# Fitting a nanobody to the loops and strands of a viral cupin

The surface this nanobody covers is a mix of loops and strands on a cupin domain protein from Pithoviruses. Two short loop segments lie side by side, offering both nonpolar and charged side chains, and next to them the strands present a largely polar face.

The target sequence: MDTTDLVLDLNQSALRNEAYRHAIITTSKTQLVLMTLKLAEDIGKEIHQEDQFIYIVQGKGTAKLWLKTKNGKEIENTYNIYPGISITIPSGTWHNIINSGDIKMKLYTIYSPPEHDEDTYQETKPG

The starting nanobody: QVQLQESGGGVVGPGGSLRLACAFSGRTDSILIMAWFRQTPGEERDFVAAIALASGSTSYGDFVEGRFTITRDNAKNTVNLQMNFLKPEDTADYYCAALAYDPGGSVRHYWGQGTQVTVSS

Predicted structure:
Amino acid sequence: MDTTDLVLDLNQSALRNEAYRHAIITTSKTQLVLMTLKLAEDIGKEIHQEDQFIYIVQGKGTAKLWLKTKNGKEIENTYNIYPGISITIPSGTWHNIINSGDIKMKLYTIYSPPEHDEDTYQETKPG
Amino acid sequence: QVQLQESGGGVVGPGGSLRLACAFSGRTDSILIMAWFRQTPGEERDFVAAIALASGSTSYGDFVEGRFTITRDNAKNTVNLQMNFLKPEDTADYYCAALAYDPGGSVRHYWGQGTQVTVSS
């Protein structure tokens, strides 16, 4: 693990990032990841056991969370997202992030515990 | 709500060109972005190109490397993908997509049926 970047300008890092996904800091319990979405691109509807925090640095879009009702039925909830918006995704929650704006979306996200390999670099969204 | 129909796929030799078209109809005023994606069997769809209808802003997948151009014809409700200098790696089903509001006000992808592009060596 390269420890030279433990203190960094996260907003500038996200703005400079051109990769779809780039894990930049991974500790035993925390993983910091930069993402860039092209126009109309989404992360894709997904679910995982890690808690996730997302912060929008640039661009406009839509966040979707499928939240359980009292009878256990999952209902899609949608939210307009833009710079300064955070999304907190509890463990076991289906979610998606969509770039519905007209510029690239730049964001960072934090997983707890780590979700991806510590050296993850995906120049484009993987197949 | 939004209906999409691709055309223009086919077989071409390496270095050749094809022009794909996507006609869109239905609730066309709800469309924010028109896009092209491509898919090989067993893989998720890859982003190829997009155009935001209000601004005309475009975006391309990194693998395009200047070889493809997305344009729109508002009079005909179509978007076109001009593909030049085709490589065998470009072989895929190409899907037109619209990112649009559904009647409930949520943004979602609408997909065409796809058109096959084959670049044979």
């Amino acid at each position: 693990m390269d420890t030279t970047d433990l203190v960094l300008d996260l907003n500038q890092s996200a703005l400079r990032n051109e990769a779809y996904r780039h894990a930049i800091i991974t500790t035993s319990k925390t993983q910091l990841v930069l993402m860039t979405l092209k126009l109309a691109e989404d992360i894709g509807k997904e679910i995982h056991q890690e808690d996730q925090f997302i912060y929008i640095v640039q661009g406009k879009g839509t966040a979707k969370l499928w939240l359980k009702t009292k009878n256990g039925k999952e209902i899609e909830n949608t939210y307009n997202i833009y710079p300064g918006i955070s999304i907190t995704i509890p463990s076991g929650t289906w979610h998606n992030i969509i770039n519905s704006g007209d510029i690239k979306m730049k964001l960072y996200t934090i997983y707890s515990p780590p979700e991806h390999d510590e050296d993850t670099y995906q120049e484009t969204k993987p197949g | 709500q939004v209906q999409l129909q691709e055309s223009g796929g086919g077989v071409v030799g390496p270095g050749g060109s094809l022009r794909l078209a996507c006609a869109f109809s239905g609730r066309t005023d709800s469309i924010l972005i028109m896009a092209w994606f491509r898919q090989t069997p067993g893989e998720e769809r890859d982003f190829v190109a997009a155009i935001a209808l209000a601004s005309g802003s475009t975006s391309y997948g990194d693998f395009v490397e200047g070889r493809f151009t997305i344009t729109r014809d508002n009079a005909k409700n179509t978007v076109n993908l001009q593909m030049n200098f085709l490589k065998p790696e470009d072989t895929a089903d190409y899907y037109c997509a619209a990112l649009a509001y559904d009647p409930g006000g949520s943004v979602r992808h609408y997909w065409g049926q796809g058109t096959q592009v084959t670049v044979s060596s």

Residues are numbered sequentially along each chain, with no antibody numbering scheme. Nothing here has been tested at the bench: every structure and every effect on binding is a model's prediction. At each step, a script makes one or more mutations in the best design so far, the incumbent, and the variant is compared with it.

## CDR1 and the target's loops

With I to V at position 33 and S to A at position 106, predicted binding weakens. In the incumbent, I33 of CDR1 rests against target L39, A40 and S100, while S106 of CDR3 hydrogen-bonds to target E76. Valine is one carbon shorter than isoleucine, and alanine lacks serine's hydroxyl. The variant cannot be placed on the target with confidence, and either trim could be responsible.

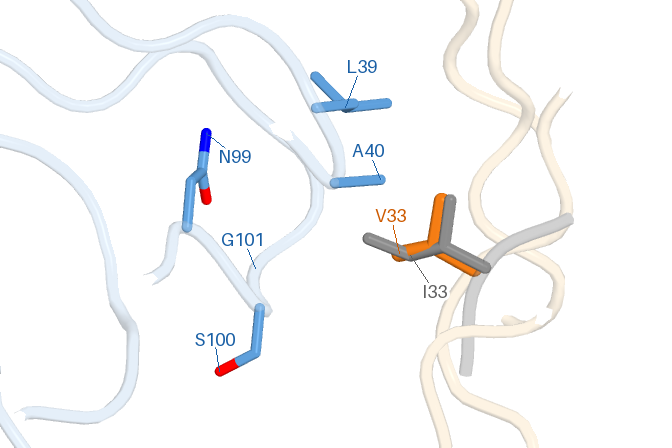
I to V at binder position 33 near target L39, A40 and S100, with the old side chain in gray, the new one in orange and target residues in blue. Each close-up shows one of several predicted models, with close polar atoms joined by dashes; the text follows the consensus of the predictions, so the two can differ.

The interface formed with I to R at position 33 and S to G at position 59 is likely far worse than the incumbent's. Both original residues touch target L39, one from CDR1 and one from CDR2. Arginine brings a long, charged side chain to a fairly nonpolar spot, and glycine removes a side chain altogether. No reliable pose emerges, so poorer cover for L39 is only a plausible explanation.

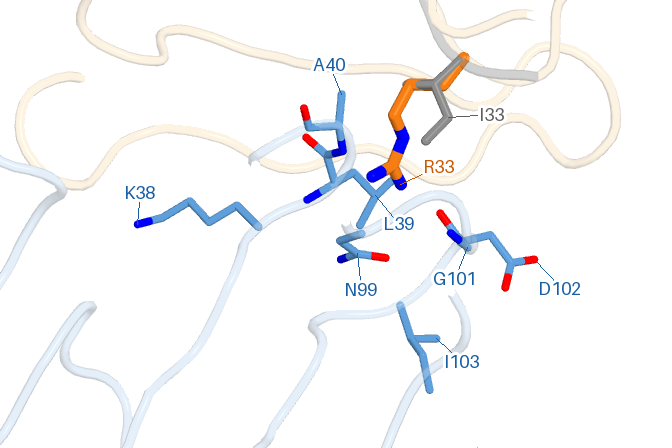
I to R at binder position 33, laid onto the earlier design's pose, near target L39, A40 and D102.

## CDR2 beside target D102

Next comes S to T at position 57, and this binder is predicted to bind more strongly than the incumbent. Serine at this CDR2 position lies against target D102, and so does threonine. The added methyl group may fill space or steady the loop, but the unchanged contact does not explain the gain. T57 is carried forward.

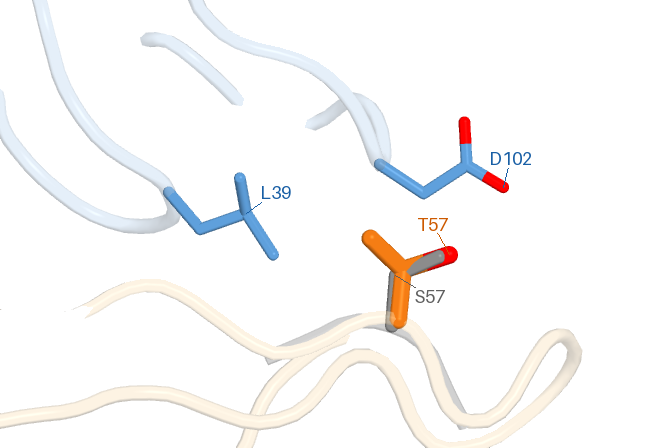
S to T at binder position 57, with target L39 and D102.

The following step models A to N at position 52, Y to V at position 101 and R to D at position 108, and the trio appears to enhance binding. A52 only leans on target D102, whereas N52 keeps that contact and adds a hydrogen bond to the backbone of target G101. In CDR3, R108 grazes target K64, a like charge, and D108 forms a salt bridge with it instead. Binder position 101 has no lasting contact before or after.

Both new interactions make chemical sense, and they may outweigh the hydrogen bond that binder S55 loses to target D102. No mutation can be credited alone, and all three join the incumbent.

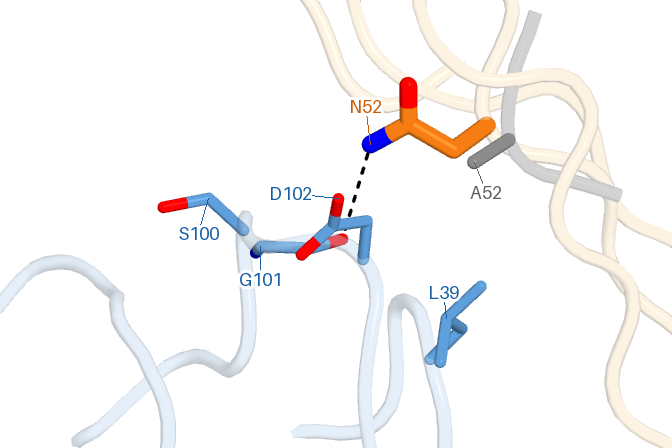
A to N at binder position 52, with target S100, G101 and D102.

## CDR3 and the target's strands

Should L to I at position 99 and S to V at position 106 be made, recognition of the target is expected to deteriorate sharply. Binder L99 sits against target I98 and S100, and S106 now hydrogen-bonds to target K64, E76 and T78. Isoleucine branches closer to the backbone than leucine, which may spoil the fit, and valine has no hydroxyl for those polar partners. The variant has no dependable pose to tell these explanations apart.

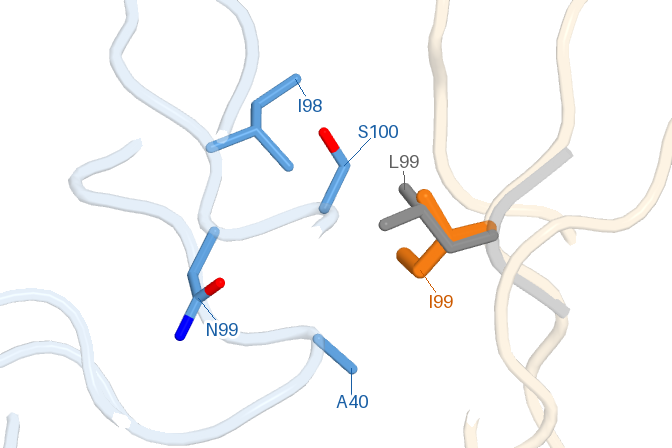
L to I at binder position 99, with target A40, I98 and S100.

On this prediction, S to G at position 55 and D to Y at position 108 would make binding much weaker. The incumbent's S55 touches target D102, and its D108 pairs with target K64. Glycine gives up a side chain and loosens the backbone, while tyrosine is bulky and has no charge to offer the lysine. Losing the salt bridge is a reasonable suspect, though the variant's placement is too uncertain to confirm it.

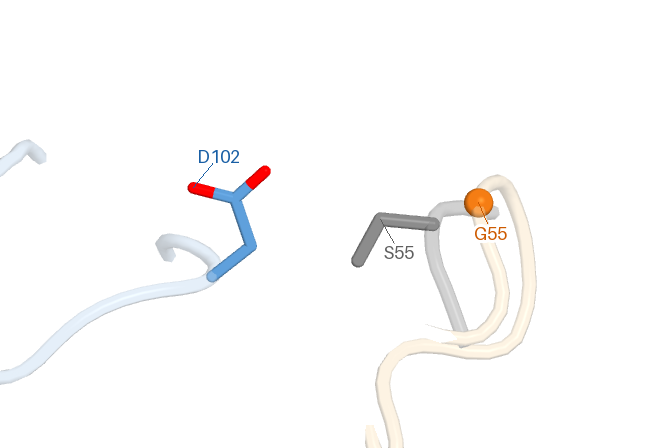
S to G at binder position 55, beside target D102.

With S to R at position 106, modelled binding weakens. The arginine lies against target E76 and forms a salt bridge with it, but serine's hydrogen bonds to target K64 and T78 disappear. Because this mutation comes alone, the comparison is clean. It suggests that a small hydroxyl shared among several neighbours suits this site better than a long side chain paired with one. A new salt bridge is not automatically a gain.

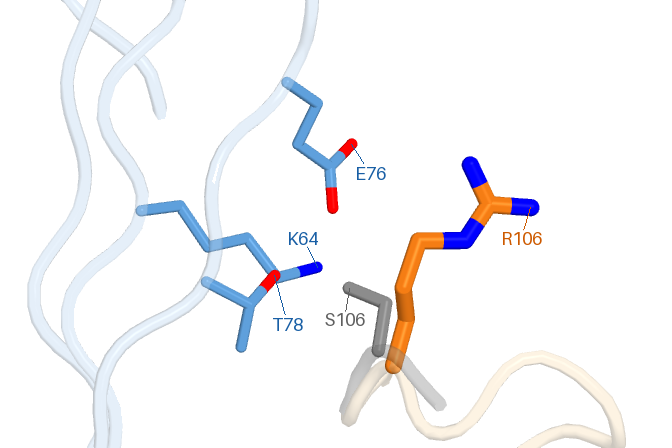
S to R at binder position 106, with target K64, E76 and T78.

## Across the three binder loops

With I to F at position 33, A to M at position 50 and S to R at position 55, the interface is likely much worse than the incumbent's. I33 and A50 both meet target L39, and S55 meets target D102. All three replacements are larger, and phenylalanine and methionine together may crowd the leucine. Arginine could in principle complement the aspartate, but without a trustworthy pose its own effect cannot be read.

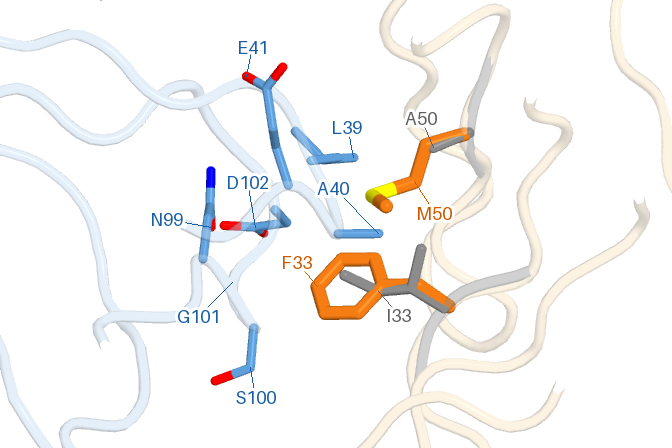
I to F at binder position 33 and A to M at position 50, laid onto the earlier design's pose, near target L39, A40 and S100.

The next variant carries T to R at position 57, S to D at position 106 and D to A at position 108, and it is computed to bind far more weakly than the incumbent. Arginine replaces the compact threonine beside target D102. Aspartate puts a negative charge where serine hydrogen-bonds to acidic target E76, and alanine cannot keep the salt bridge to target K64. Repulsion and a lost charge pair could both contribute, though no clear binding arrangement is found.

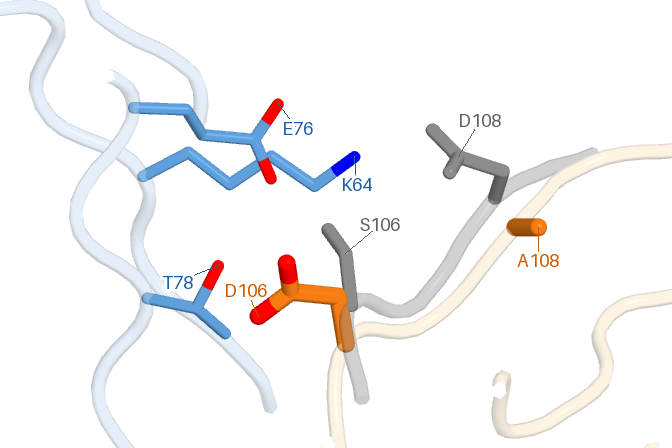
S to D at binder position 106 and D to A at position 108, laid onto the earlier design's pose, with target K64, E76 and T78.

Modelled here are L to P at position 32 and I to V at position 33, which appear to impair binding severely. Binder L32 only brushes target S100, but proline restricts the backbone and could shift its neighbour away from target L39, A40 and S100. The pose is again unresolved. V33 has now appeared in two losing variants, each time with a different partner, so it is suspect without being proven harmful.

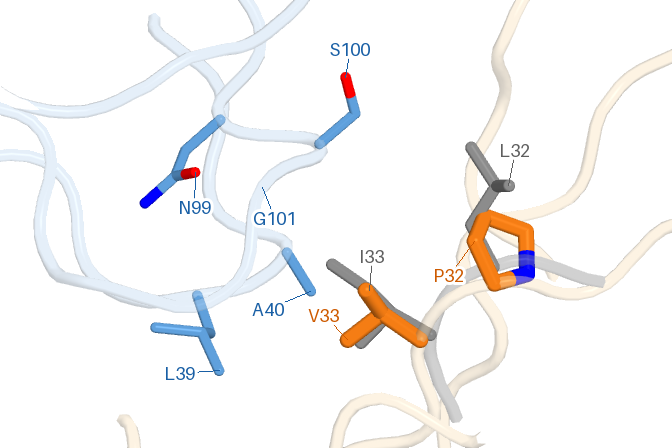
L to P at binder position 32 and I to V at position 33, near target L39, A40 and S100.

If S to R at position 55, D to S at position 102 and S to P at position 106 are made, predicted recognition deteriorates greatly. S55 touches target D102, while the binder's own D102, in CDR3, has no consistent contact. Proline removes the hydroxyl that serves target K64, E76 and T78, and may also bend CDR3. The model offers no convincing pose, but the result fits the other losses that involve replacing S106.

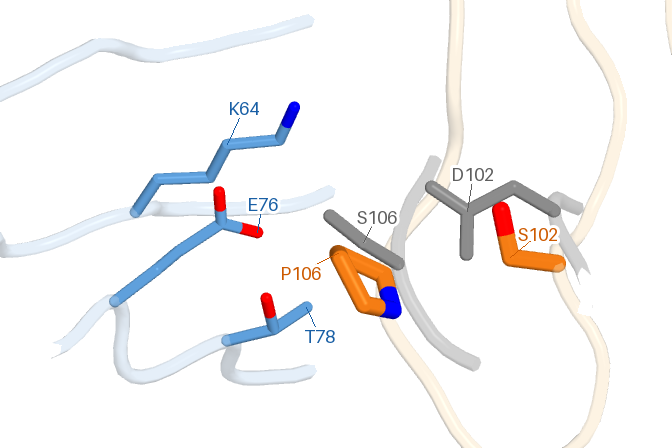
S to P at binder position 106 and D to S at position 102, laid onto the earlier design's pose, with target K64, E76 and T78.

## Around target L39, A40 and D102

By this prediction, N to D at position 52 would make binding far weaker. N52 hydrogen-bonds to the backbone of target G101 and lies against target D102. Aspartate has nearly the same shape, but it cannot donate a hydrogen bond and it brings a negative charge up to another. The variant finds no secure pose. Since alanine and asparagine are both accommodated here, charge repulsion is the likeliest reading of this single mutation.

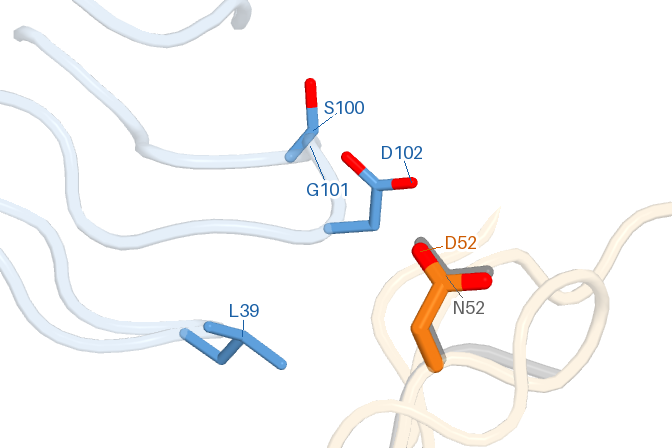
N to D at binder position 52, with target G101 and D102.

With I to L at position 33 and S to D at position 55, computed binding weakens considerably. Leucine keeps isoleucine's size but presents a different shape to target L39, A40 and S100. Aspartate at 55 places another acid beside target D102, echoing the previous step. Either could matter, and the variant's position on the target is too doubtful to decide.

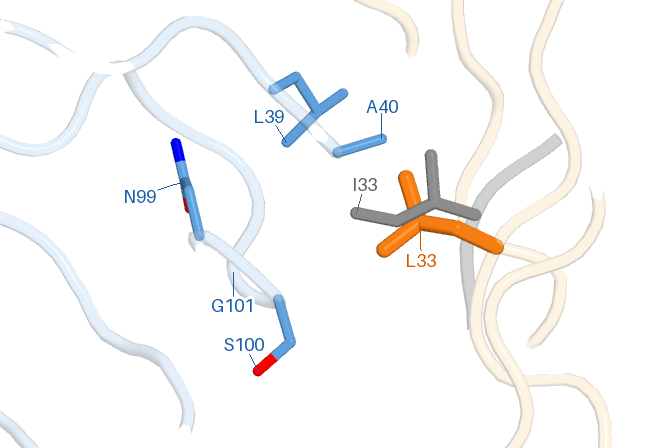
I to L at binder position 33, near target L39, A40 and S100.

The interface with S to R at position 55 and H to Y at position 109 is likely better than the incumbent's. R55 keeps serine's contact with target D102 and adds a salt bridge to it. In CDR3, Y109 preserves histidine's hydrogen bond to the backbone of target A40 and its contact with target D42, and the larger ring also presses against target A40 and I98.

Nearby, binder T57 trades its packing on target D102 for a hydrogen bond to that residue's backbone. Framework D62 reaches target T124, and binder D108 comes close to the like charge of target E76. Both mutations are kept, with the credit unassigned. R55 was also part of two heavy losses, which now look more attributable to its companions.

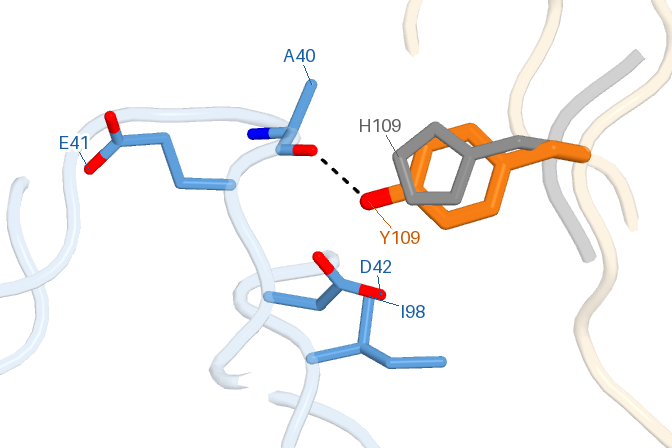
H to Y at binder position 109, with target A40, D42 and I98.

With S to N at position 59 and D to T at position 102, the binder is expected to bind more strongly than the incumbent. S59 touches only target L39. N59 reaches target K38, L39 and K104 and hydrogen-bonds to the L39 backbone. Binder position 102 makes no stable contact as either residue, though removing its charge could act indirectly.

Binder I33 also renews its packing on target L39, and D108 no longer sits close to target E76. Asparagine's wider reach is the most visible explanation, but it is not tested alone. Both mutations are carried forward.

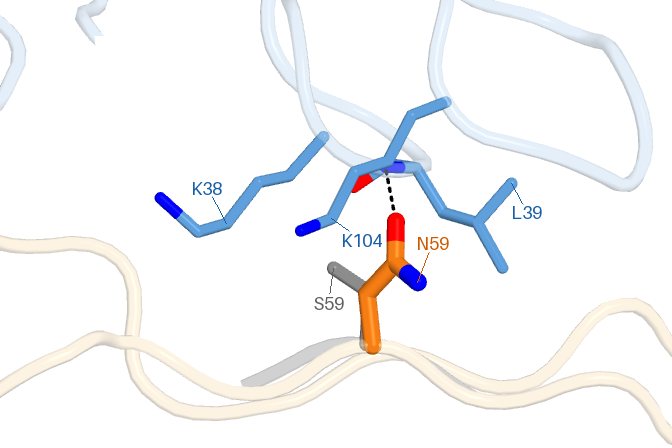
S to N at binder position 59, with target K38, L39 and K104.

## The interface as a whole

That last variant is the best design overall, with a confidently modelled interface and far better predicted binding than the start. It carries N52, R55, T57 and N59 in CDR2, and V101, T102, D108 and Y109 in CDR3.

The final nanobody: QVQLQESGGGVVGPGGSLRLACAFSGRTDSILIMAWFRQTPGEERDFVAAINLARGTTNYGDFVEGRFTITRDNAKNTVNLQMNFLKPEDTADYYCAALAVTPGGSVDYYWGQGTQVTVSS

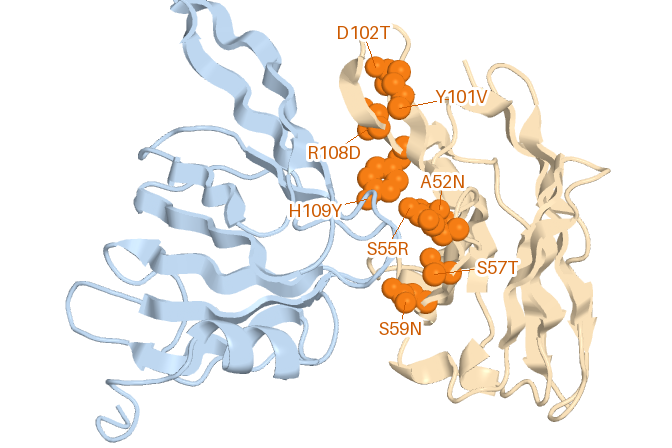
The final complex, with the target in pale blue, the binder in pale orange and side chains that differ from the start as orange spheres.

On the target's loops, the predictions favor close nonpolar packing: binder I33 and A50 against target L39, and binder L99 against target I98 and S100. Every variant that replaces one of these fares worse, although always with other mutations present. The exposed backbone of target L39 and A40 suits hydrogen-bonding side chains that also pack, such as binder N59 and Y109.

Around target D102, they favor neutral polar or positive residues: asparagine at binder position 52, arginine at 55 and threonine at 57. On the strands, they favor a small hydroxyl at binder position 106 for target E76 and T78, and an acid at 108 for target K64, beside the backbone hydrogen bond from binder V107. The framework helps at the edge, with F47 against target K38 and E41, and D62 forming a salt bridge to target K38 despite lying near acidic target E123.

The predictions argue against placing an acid beside target D102, most clearly at binder position 52, and against giving up S106, even for a salt bridge. More tentatively, they discourage resizing the nonpolar side chains around target L39 or removing the negative charge that faces target K64.